Biochemist: The target is the toxin RelE from Bacteroidota: MVREIIFFETHFIEFYQKQNAKVKGKIQYVFELLKQVDRVPEKFLKHLTGSNGLYEIRIDYQSNIYRIFCCFDQGKLVVLFNGFQKKT

The starting antibody Fv, numbered sequentially along each chain, is: VH: QITLKESGPTLVKPTQTLTLTCSFSGFSLTTKRLGVGWIRQPPGKALEWLALILSTGSKYHTTSLKTRLTISKDTSKNQVVLTMTNMDPVDTATYYCARNIITEIGNSWVLDIWGQGTTVTVSS VL: ELVLTQPPSVSAAPGQKVTISCSGSSSEFEDGYASWYQQLPGTAPKLLIYDNDERPSGIPDRFSGSKSGTSATLGITGLQTGDEADYYCGTLEPFSMEHVFGGGTELTVL

The two are predicted to dock like this:
Amino acid sequence: MVREIIFFETHFIEFYQKQNAKVKGKIQYVFELLKQVDRVPEKFLKHLTGSNGLYEIRIDYQSNIYRIFCCFDQGKLVVLFNGFQKKT
Amino acid sequence: QITLKESGPTLVKPTQTLTLTCSFSGFSLTTKRLGVGWIRQPPGKALEWLALILSTGSKYHTTSLKTRLTISKDTSKNQVVLTMTNMDPVDTATYYCARNIITEIGNSWVLDIWGQGTTVTVSS
Amino acid sequence: ELVLTQPPSVSAAPGQKVTISCSGSSSEFEDGYASWYQQLPGTAPKLLIYDNDERPSGIPDRFSGSKSGTSATLGITGLQTGDEADYYCGTLEPFSMEHVFGGGTELTVL
Repeated sequence: MVREIIFFETHFIEFYQKQNAKVKGKIQYVFELLKQVDRVPEKFLKHLTGSNGLYEIRIDYQSNIYRIFCCFDQGKLVVLFNGFQKKT
Repeated sequence: QITLKESGPTLVKPTQTLTLTCSFSGFSLTTKRLGVGWIRQPPGKALEWLALILSTGSKYHTTSLKTRLTISKDTSKNQVVLTMTNMDPVDTATYYCARNIITEIGNSWVLDIWGQGTTVTVSS
Repeated sequence: ELVLTQPPSVSAAPGQKVTISCSGSSSEFEDGYASWYQQLPGTAPKLLIYDNDERPSGIPDRFSGSKSGTSATLGITGLQTGDEADYYCGTLEPFSMEHVFGGGTELTVL
């Protein structure tokens, strides 16, 4: 069964549309995995310790780190809001 | 037991549109981590990947041919269709369809089972 | 753009060992996964190695793969005349989700 991904309001979509093609591609790659792979490697999806079911989708590209916050609700992945670029 | 077979015209004229069908059995595009891709090989030359459609409906195309390629699936018929517009003699090649898998452990994308290929000649 | 470079040809005698290299043109291949395909004369390619070093069911263990940095290697031991083929390395370009193939290596068993 393919995991459903839904977006809370427009936060992530607005962030996504501002990214260059390479970052967009990396995000698409991770989302394809999240839809289809039961146990996504921790380098891509990590539970935030001390939160009530909050998870972080992690995307590394060059020296930038993108963090996308999400949770699971009734077996669906709910994308809450965008991450931001990391500094060196 | 898993098989894919390409079908379509073997001769097209320049500027015509090529439509190829991949008919497969032994798997379904309702299954996660599966897809069907198209690859071509000009005579005596290397493999060139063209396009991919995943069970999720996601579609990907080689950048150089993106405006000429359309890929679609009919999950109930176990078929994937590739359309390539404005054919030219340089597009003469053997066209393969292949099953794409996204591996569970490595999370890599590979073409694990291939059709026999169909040779398409583009000639005036 | 990621380019995979292979030697155009290699050769060795029956029973011997051969390696085929695959070098990536960018650091993106360093974190990627290599696959290898065998194409016997007049036939479609067949997957030999995936995830750098894994063999699909039915591929004998005399075929092996490894990857270090931006370089991947296919190893073949106990060469047989039936191994004469073209060998392609491949990977997925993660920004466009394009499969990328090397130029291919012609193996001759003398």

Structural biologist: All structures and effects on binding here are computed predictions, not measurements.

Biochemist: Heavy-chain I102 grazes target L33 and Q36. What does I102R do?

Structural biologist: It is predicted to destabilize the complex relative to the start, our reference. No reliable pose emerges, but a long, charged side chain may sit poorly beside the target's hydrophobic L33.

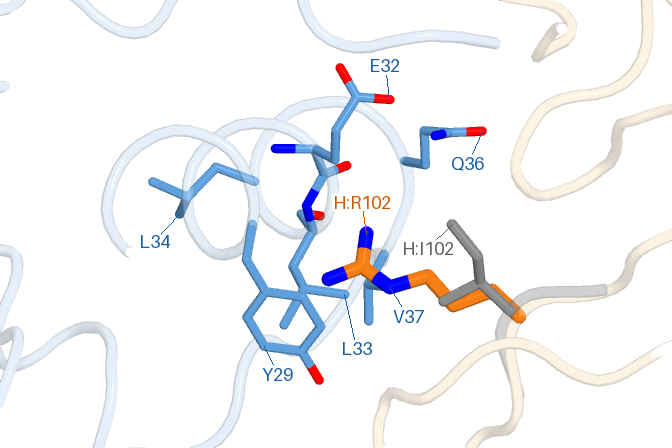
Heavy-chain I102R is overlaid on the reference pose near target L33 and Q36, with the old side chain gray, the new one orange and target residues blue. These views use one predicted model apiece and draw its polar contacts as dashes; the text goes by what most predictions agree on, which may be fewer bonds.

Biochemist: And heavy-chain L34S, where the leucine only brushes target Q36?

Structural biologist: Predicted stability is about unchanged, so the reference stays. Serine is equally peripheral, and added packing elsewhere against target L33 and Y29 brings no clear benefit.

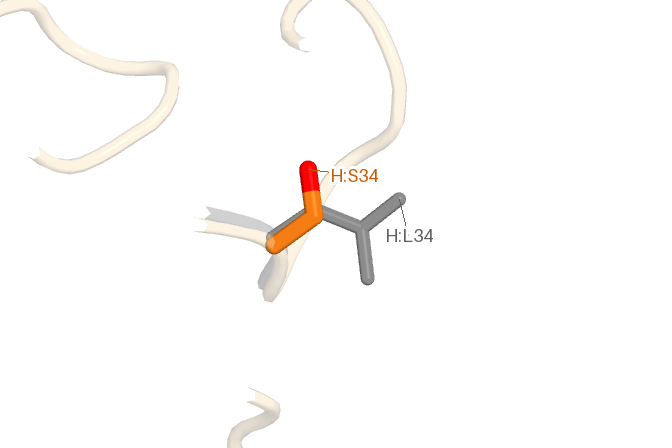
Heavy-chain L34S is shown with no target residue near enough to draw.

Biochemist: Heavy-chain E104 just reaches target V37. How does E104M fare?

Structural biologist: By the model, that design is less likely to bind, and its placement is uncertain. It loses a charge, but so faint a contact doesn't explain the result.

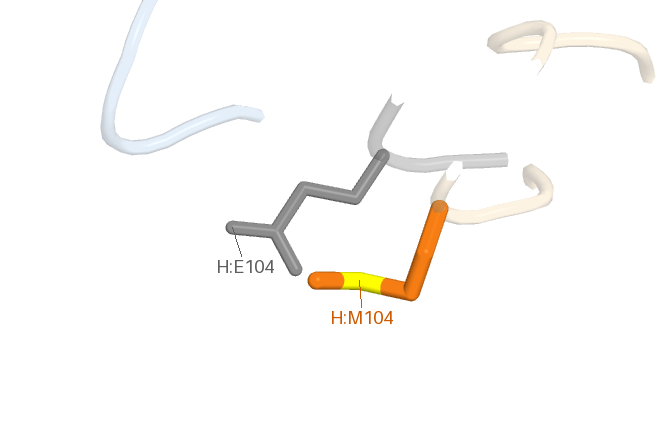
Heavy-chain E104M appears without any target residue in range.

Biochemist: Heavy-chain R33 lies against target Q36 and hydrogen-bonds to it through the backbone. What about R33T?

Structural biologist: The prediction is a less stable complex, with no dependable pose. Short, branched threonine may lose arginine's packing or shift the backbone that makes the bond.

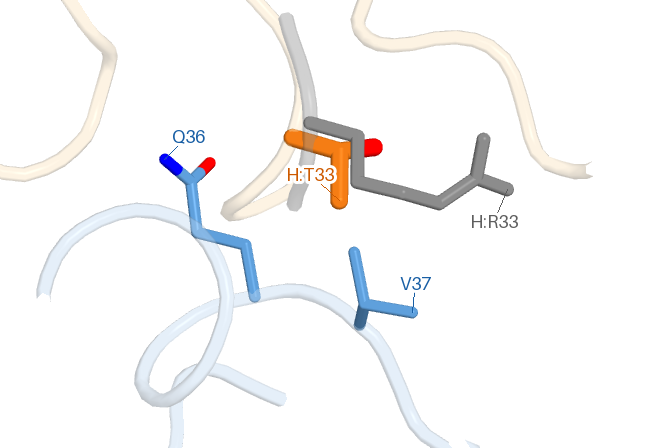
Heavy-chain R33T is laid onto the reference pose beside target Q36 and V37.

Biochemist: Light-chain F95 rests on target K22, K26 and Y61. What happens with F95I?

Structural biologist: Binding becomes less likely, by the model. The new contacts are unresolved, though isoleucine probably cannot cover those side chains as a flat ring does.

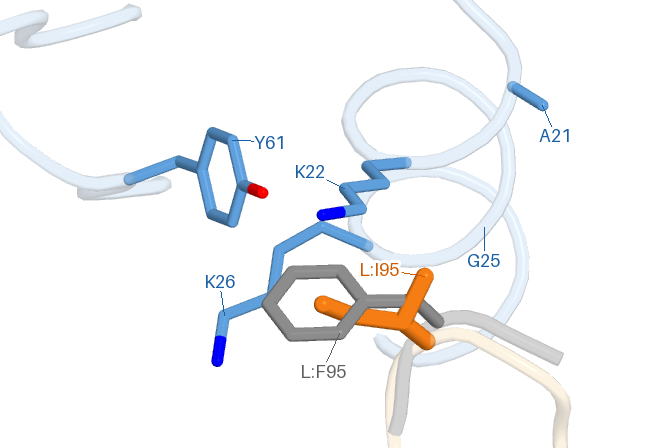
Light-chain F95I is shown among target K22, K26 and Y61.

Biochemist: Take heavy-chain N107A/light-chain M97Y. The asparagine's backbone hydrogen-bonds to target Y29, and the methionine lies across target G25, Q28 and Y29.

Structural biologist: Together they are predicted to destabilize the complex, leaving no trustworthy pose. Rigid tyrosine might fit that helix less well than flexible methionine, but neither change is isolated.

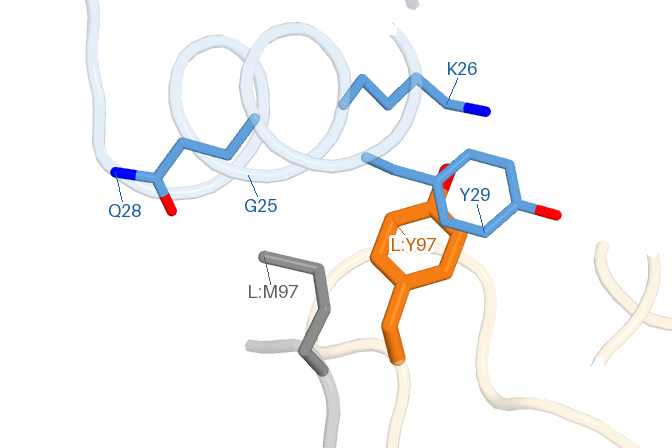
Light-chain M97Y faces target G25, Q28 and Y29.

Biochemist: Heavy-chain T56 hydrogen-bonds to target E32 and touches its V2, K35 and Q36. What does T56D do?

Structural biologist: It makes binding less likely, by the model. The geometry is unsettled, but a carboxylate there would plausibly repel the target's glutamate.

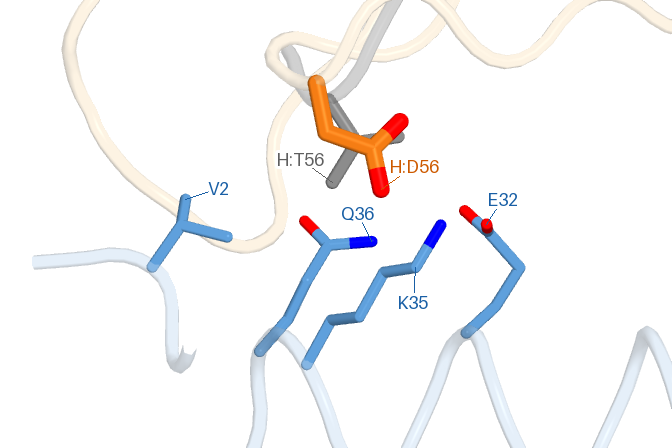
Heavy-chain T56D is overlaid on the reference pose near target V2, E32, K35 and Q36.

Biochemist: Heavy-chain S58 also hydrogen-bonds to target E32. How about S58H?

Structural biologist: Histidine is predicted to destabilize the complex. Without a reliable pose, I can only infer that the ring is too bulky to replace a small hydroxyl.

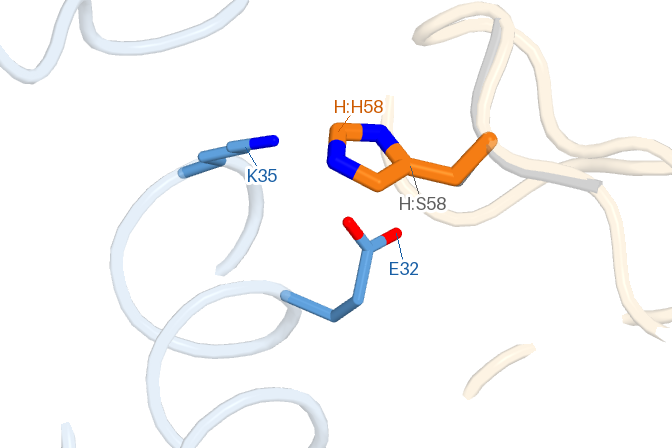
Heavy-chain S58H is laid onto the reference pose by target E32 and K35.

Biochemist: And heavy-chain S58T, at the same contact?

Structural biologist: That is also less likely to bind, by the model, and cannot be placed with confidence. Threonine retains a hydroxyl, so perhaps its extra methyl crowds the site or turns the hydroxyl away.

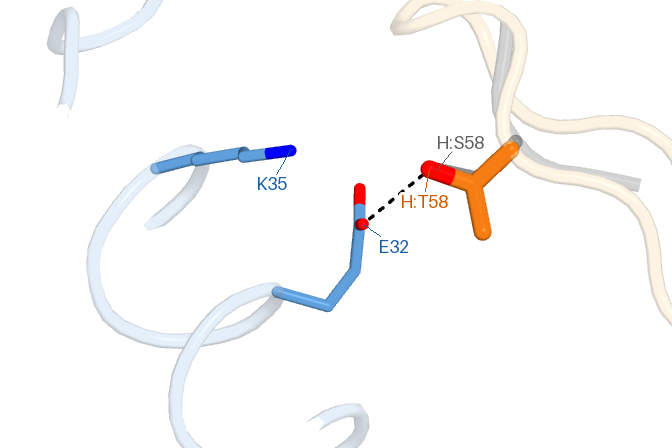
Heavy-chain S58T appears beside target E32 and K35.

Biochemist: What of light-chain F95D, replacing the ring against target K22, K26 and Y61?

Structural biologist: Predicted stability stays about level, and the reference is kept. Aspartate forms salt bridges with both lysines but loses target Y61, while light-chain M97 leaves target G25. Charge pairing seems to repay the lost packing, which isoleucine cannot do.

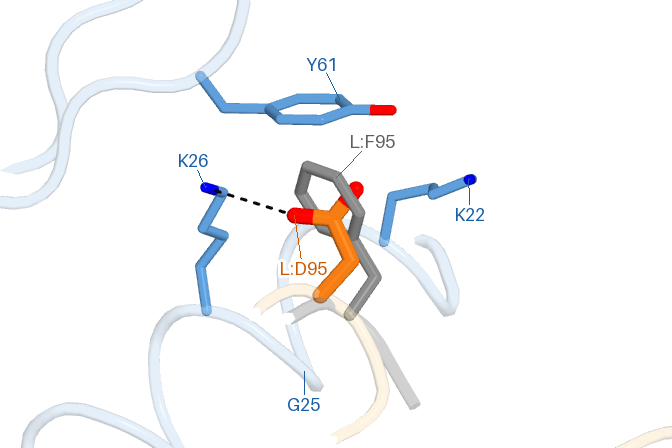
Light-chain F95D is shown with target K22, K26 and Y61.

Biochemist: Light-chain L92 sits against target Y29. What does L92F do?

Structural biologist: It is predicted to stabilize the complex greatly, and becomes the reference. Phenylalanine meets the same tyrosine, probably offering it a broader, aromatic surface. Heavy-chain I102 and N107 gain packing against target L33 and V37 respectively, and light-chain P94 against target K26, although light-chain M97 loses target Q28. The benefit may thus extend beyond the ring itself.

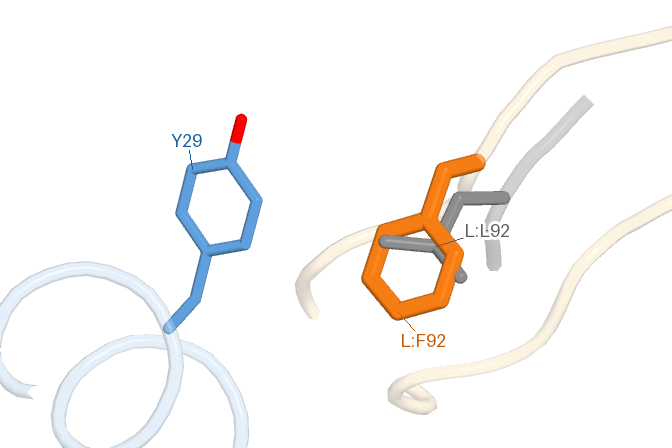
Light-chain L92F is shown next to target Y29.

Biochemist: Now light-chain Y33L/F95Y. The original tyrosine skims target K43, and the phenylalanine covers target K22, K26 and Y61.

Structural biologist: By the model, this design is less likely to bind than the new reference. Light-chain Y95 keeps the packing and hydrogen-bonds to the target's D60 backbone, while the leucine makes no steady contact. The heavy chain loses packing at target L33, Q36 and V37, which may outweigh new polar contacts, but neither change can be singled out.

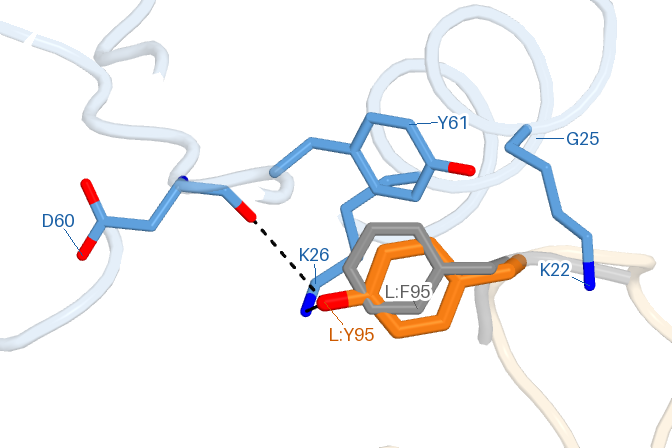
Light-chain F95Y appears with target K22, K26, D60 and Y61.

Biochemist: Heavy-chain L54 leans on target E32. What about L54Y?

Structural biologist: A large destabilization is predicted. Tyrosine still touches that glutamate, but neighboring contacts rearrange, and heavy-chain N107 loses its backbone bond to target Y29. Accommodating the hydroxyl-bearing ring may push the interface out of register.

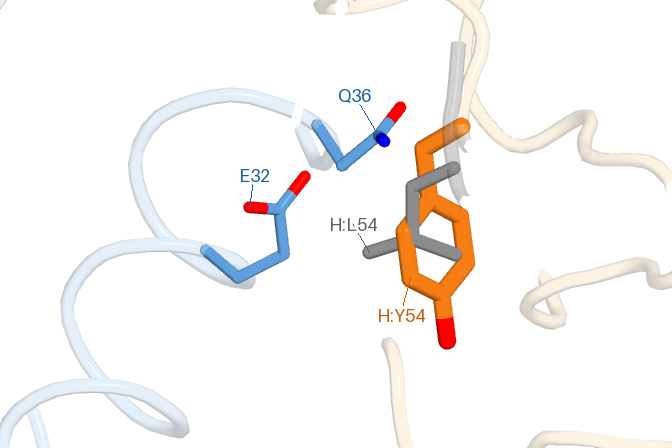
Heavy-chain L54Y is shown by target E32 and Q36.

Biochemist: And heavy-chain S55H/S58R? Those serines hydrogen-bond to target Q36 and E32 respectively.

Structural biologist: The pair makes binding far less likely, by the model, with no credible pose. Crowding is plausible even though arginine could pair with glutamate, but the two effects cannot be separated.

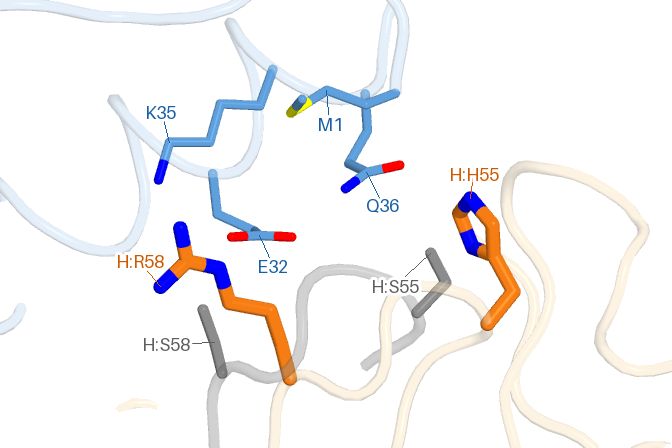
Heavy-chain S55H/S58R is shown near target M1, E32, K35 and Q36.

Biochemist: Consider heavy-chain L54F/W109Y. Both original residues touch target E32, and the tryptophan also meets target Y29.

Structural biologist: This is predicted to stabilize the complex, and both changes enter the reference. Heavy-chain F54 spans target E32 and Q36, while heavy-chain Y109 keeps only target Y29. Light-chain E28 gains a salt bridge to target K22, though heavy-chain S55 loses its bond to target Q36. Phenylalanine may fit where tyrosine does not because it lacks the hydroxyl, or because replacing tryptophan makes room; neither change earns the credit alone.

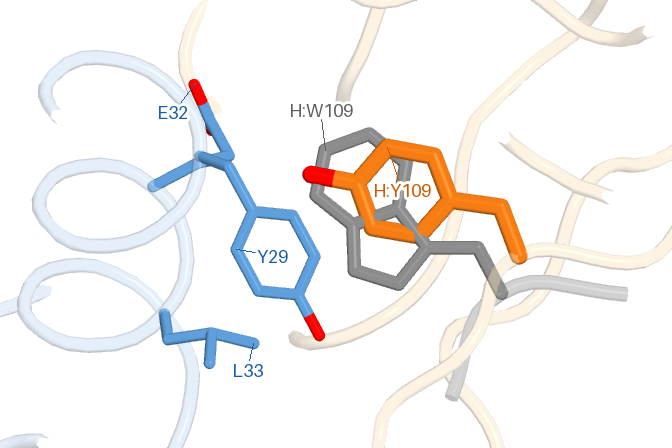
Heavy-chain W109Y appears with target Y29, E32 and L33.

Biochemist: Heavy-chain K32 now touches target M1, V2 and Q36, bonds to the M1 backbone and forms a salt bridge with target D38. What does K32S do?

Structural biologist: The design is more likely to bind, by the model, and becomes the reference. Serine keeps the bond to target M1 and the packing against Q36, without the salt bridge. Heavy-chain Y60 settles against target E32, while heavy-chain T56 loses target V2 and K35. The contacts don't readily explain the gain; perhaps immobilizing a flexible lysine costs more than it returns.

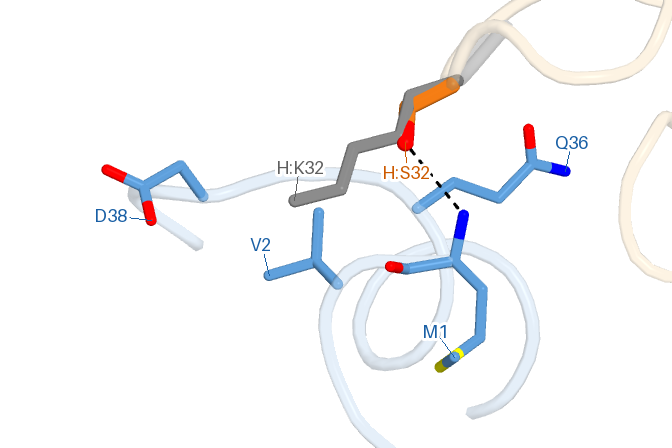
Heavy-chain K32S is shown among target M1, V2, Q36 and D38.

Biochemist: How does heavy-chain S58H fare in this reference, where serine still bonds to target E32?

Structural biologist: It is predicted to destabilize the complex sharply. Histidine touches and hydrogen-bonds to both target E32 and K35, but heavy-chain Y60 loses its packing against that glutamate, and light-chain E28 its salt bridge. The larger residue may gain contacts at the expense of overall fit.

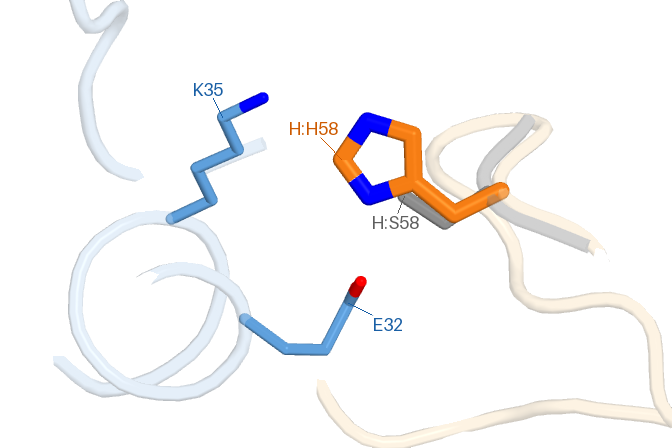
Heavy-chain S58H is shown with target E32 and K35.

Biochemist: And heavy-chain S58N, replacing the same serine?

Structural biologist: Binding is much less likely, by the model. Asparagine keeps the bond to target E32 and adds packing, so the contacts give no explanation. Every replacement tried here is larger than serine, which suggests a size limit.

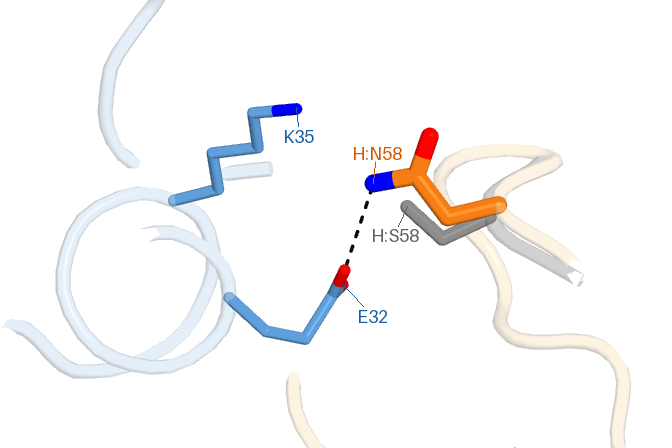
Heavy-chain S58N appears beside target E32 and K35.

Biochemist: Which design comes out best overall?

Structural biologist: The one with light-chain L92F and heavy-chain K32S/L54F/W109Y, which has a confidently modelled interface and is predicted to be far more likely to bind than the start: VH: QITLKESGPTLVKPTQTLTLTCSFSGFSLTTSRLGVGWIRQPPGKALEWLALIFSTGSKYHTTSLKTRLTISKDTSKNQVVLTMTNMDPVDTATYYCARNIITEIGNSYVLDIWGQGTTVTVSS VL: ELVLTQPPSVSAAPGQKVTISCSGSSSEFEDGYASWYQQLPGTAPKLLIYDNDERPSGIPDRFSGSKSGTSATLGITGLQTGDEADYYCGTFEPFSMEHVFGGGTELTVL

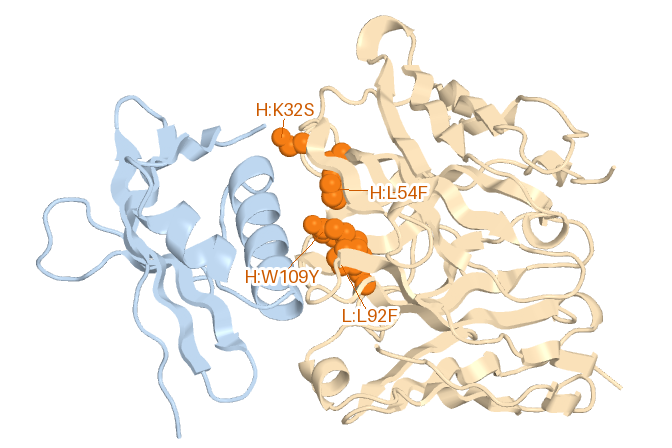
The whole complex shows the target in pale blue and the binder in pale orange, with side chains that differ from the start as orange spheres.

Biochemist: So what does this target want from a binder?

Structural biologist: The predictions favor a close fit along the target helix bearing Y29, E32 and Q36. Around target Y29, that means aromatic light-chain F92, accompanied by light-chain M97, heavy-chain Y109 and the heavy-chain N107 backbone. Target E32 suits small, neutral hydroxyl residues at heavy-chain T56 and S58, beside heavy-chain F54, which is supported only together with Y109. Near target Q36, they favor a small heavy-chain S32 while retaining heavy-chain R33 and I102. Light-chain position 95 accepts phenylalanine or, in the starting design, aspartate against the target's lysines, but disfavors isoleucine. On the heavy chain, the predictions argue against an acid at 56, tyrosine alone at 54, arginine at 102, methionine at 104 and, most consistently, enlarging S58.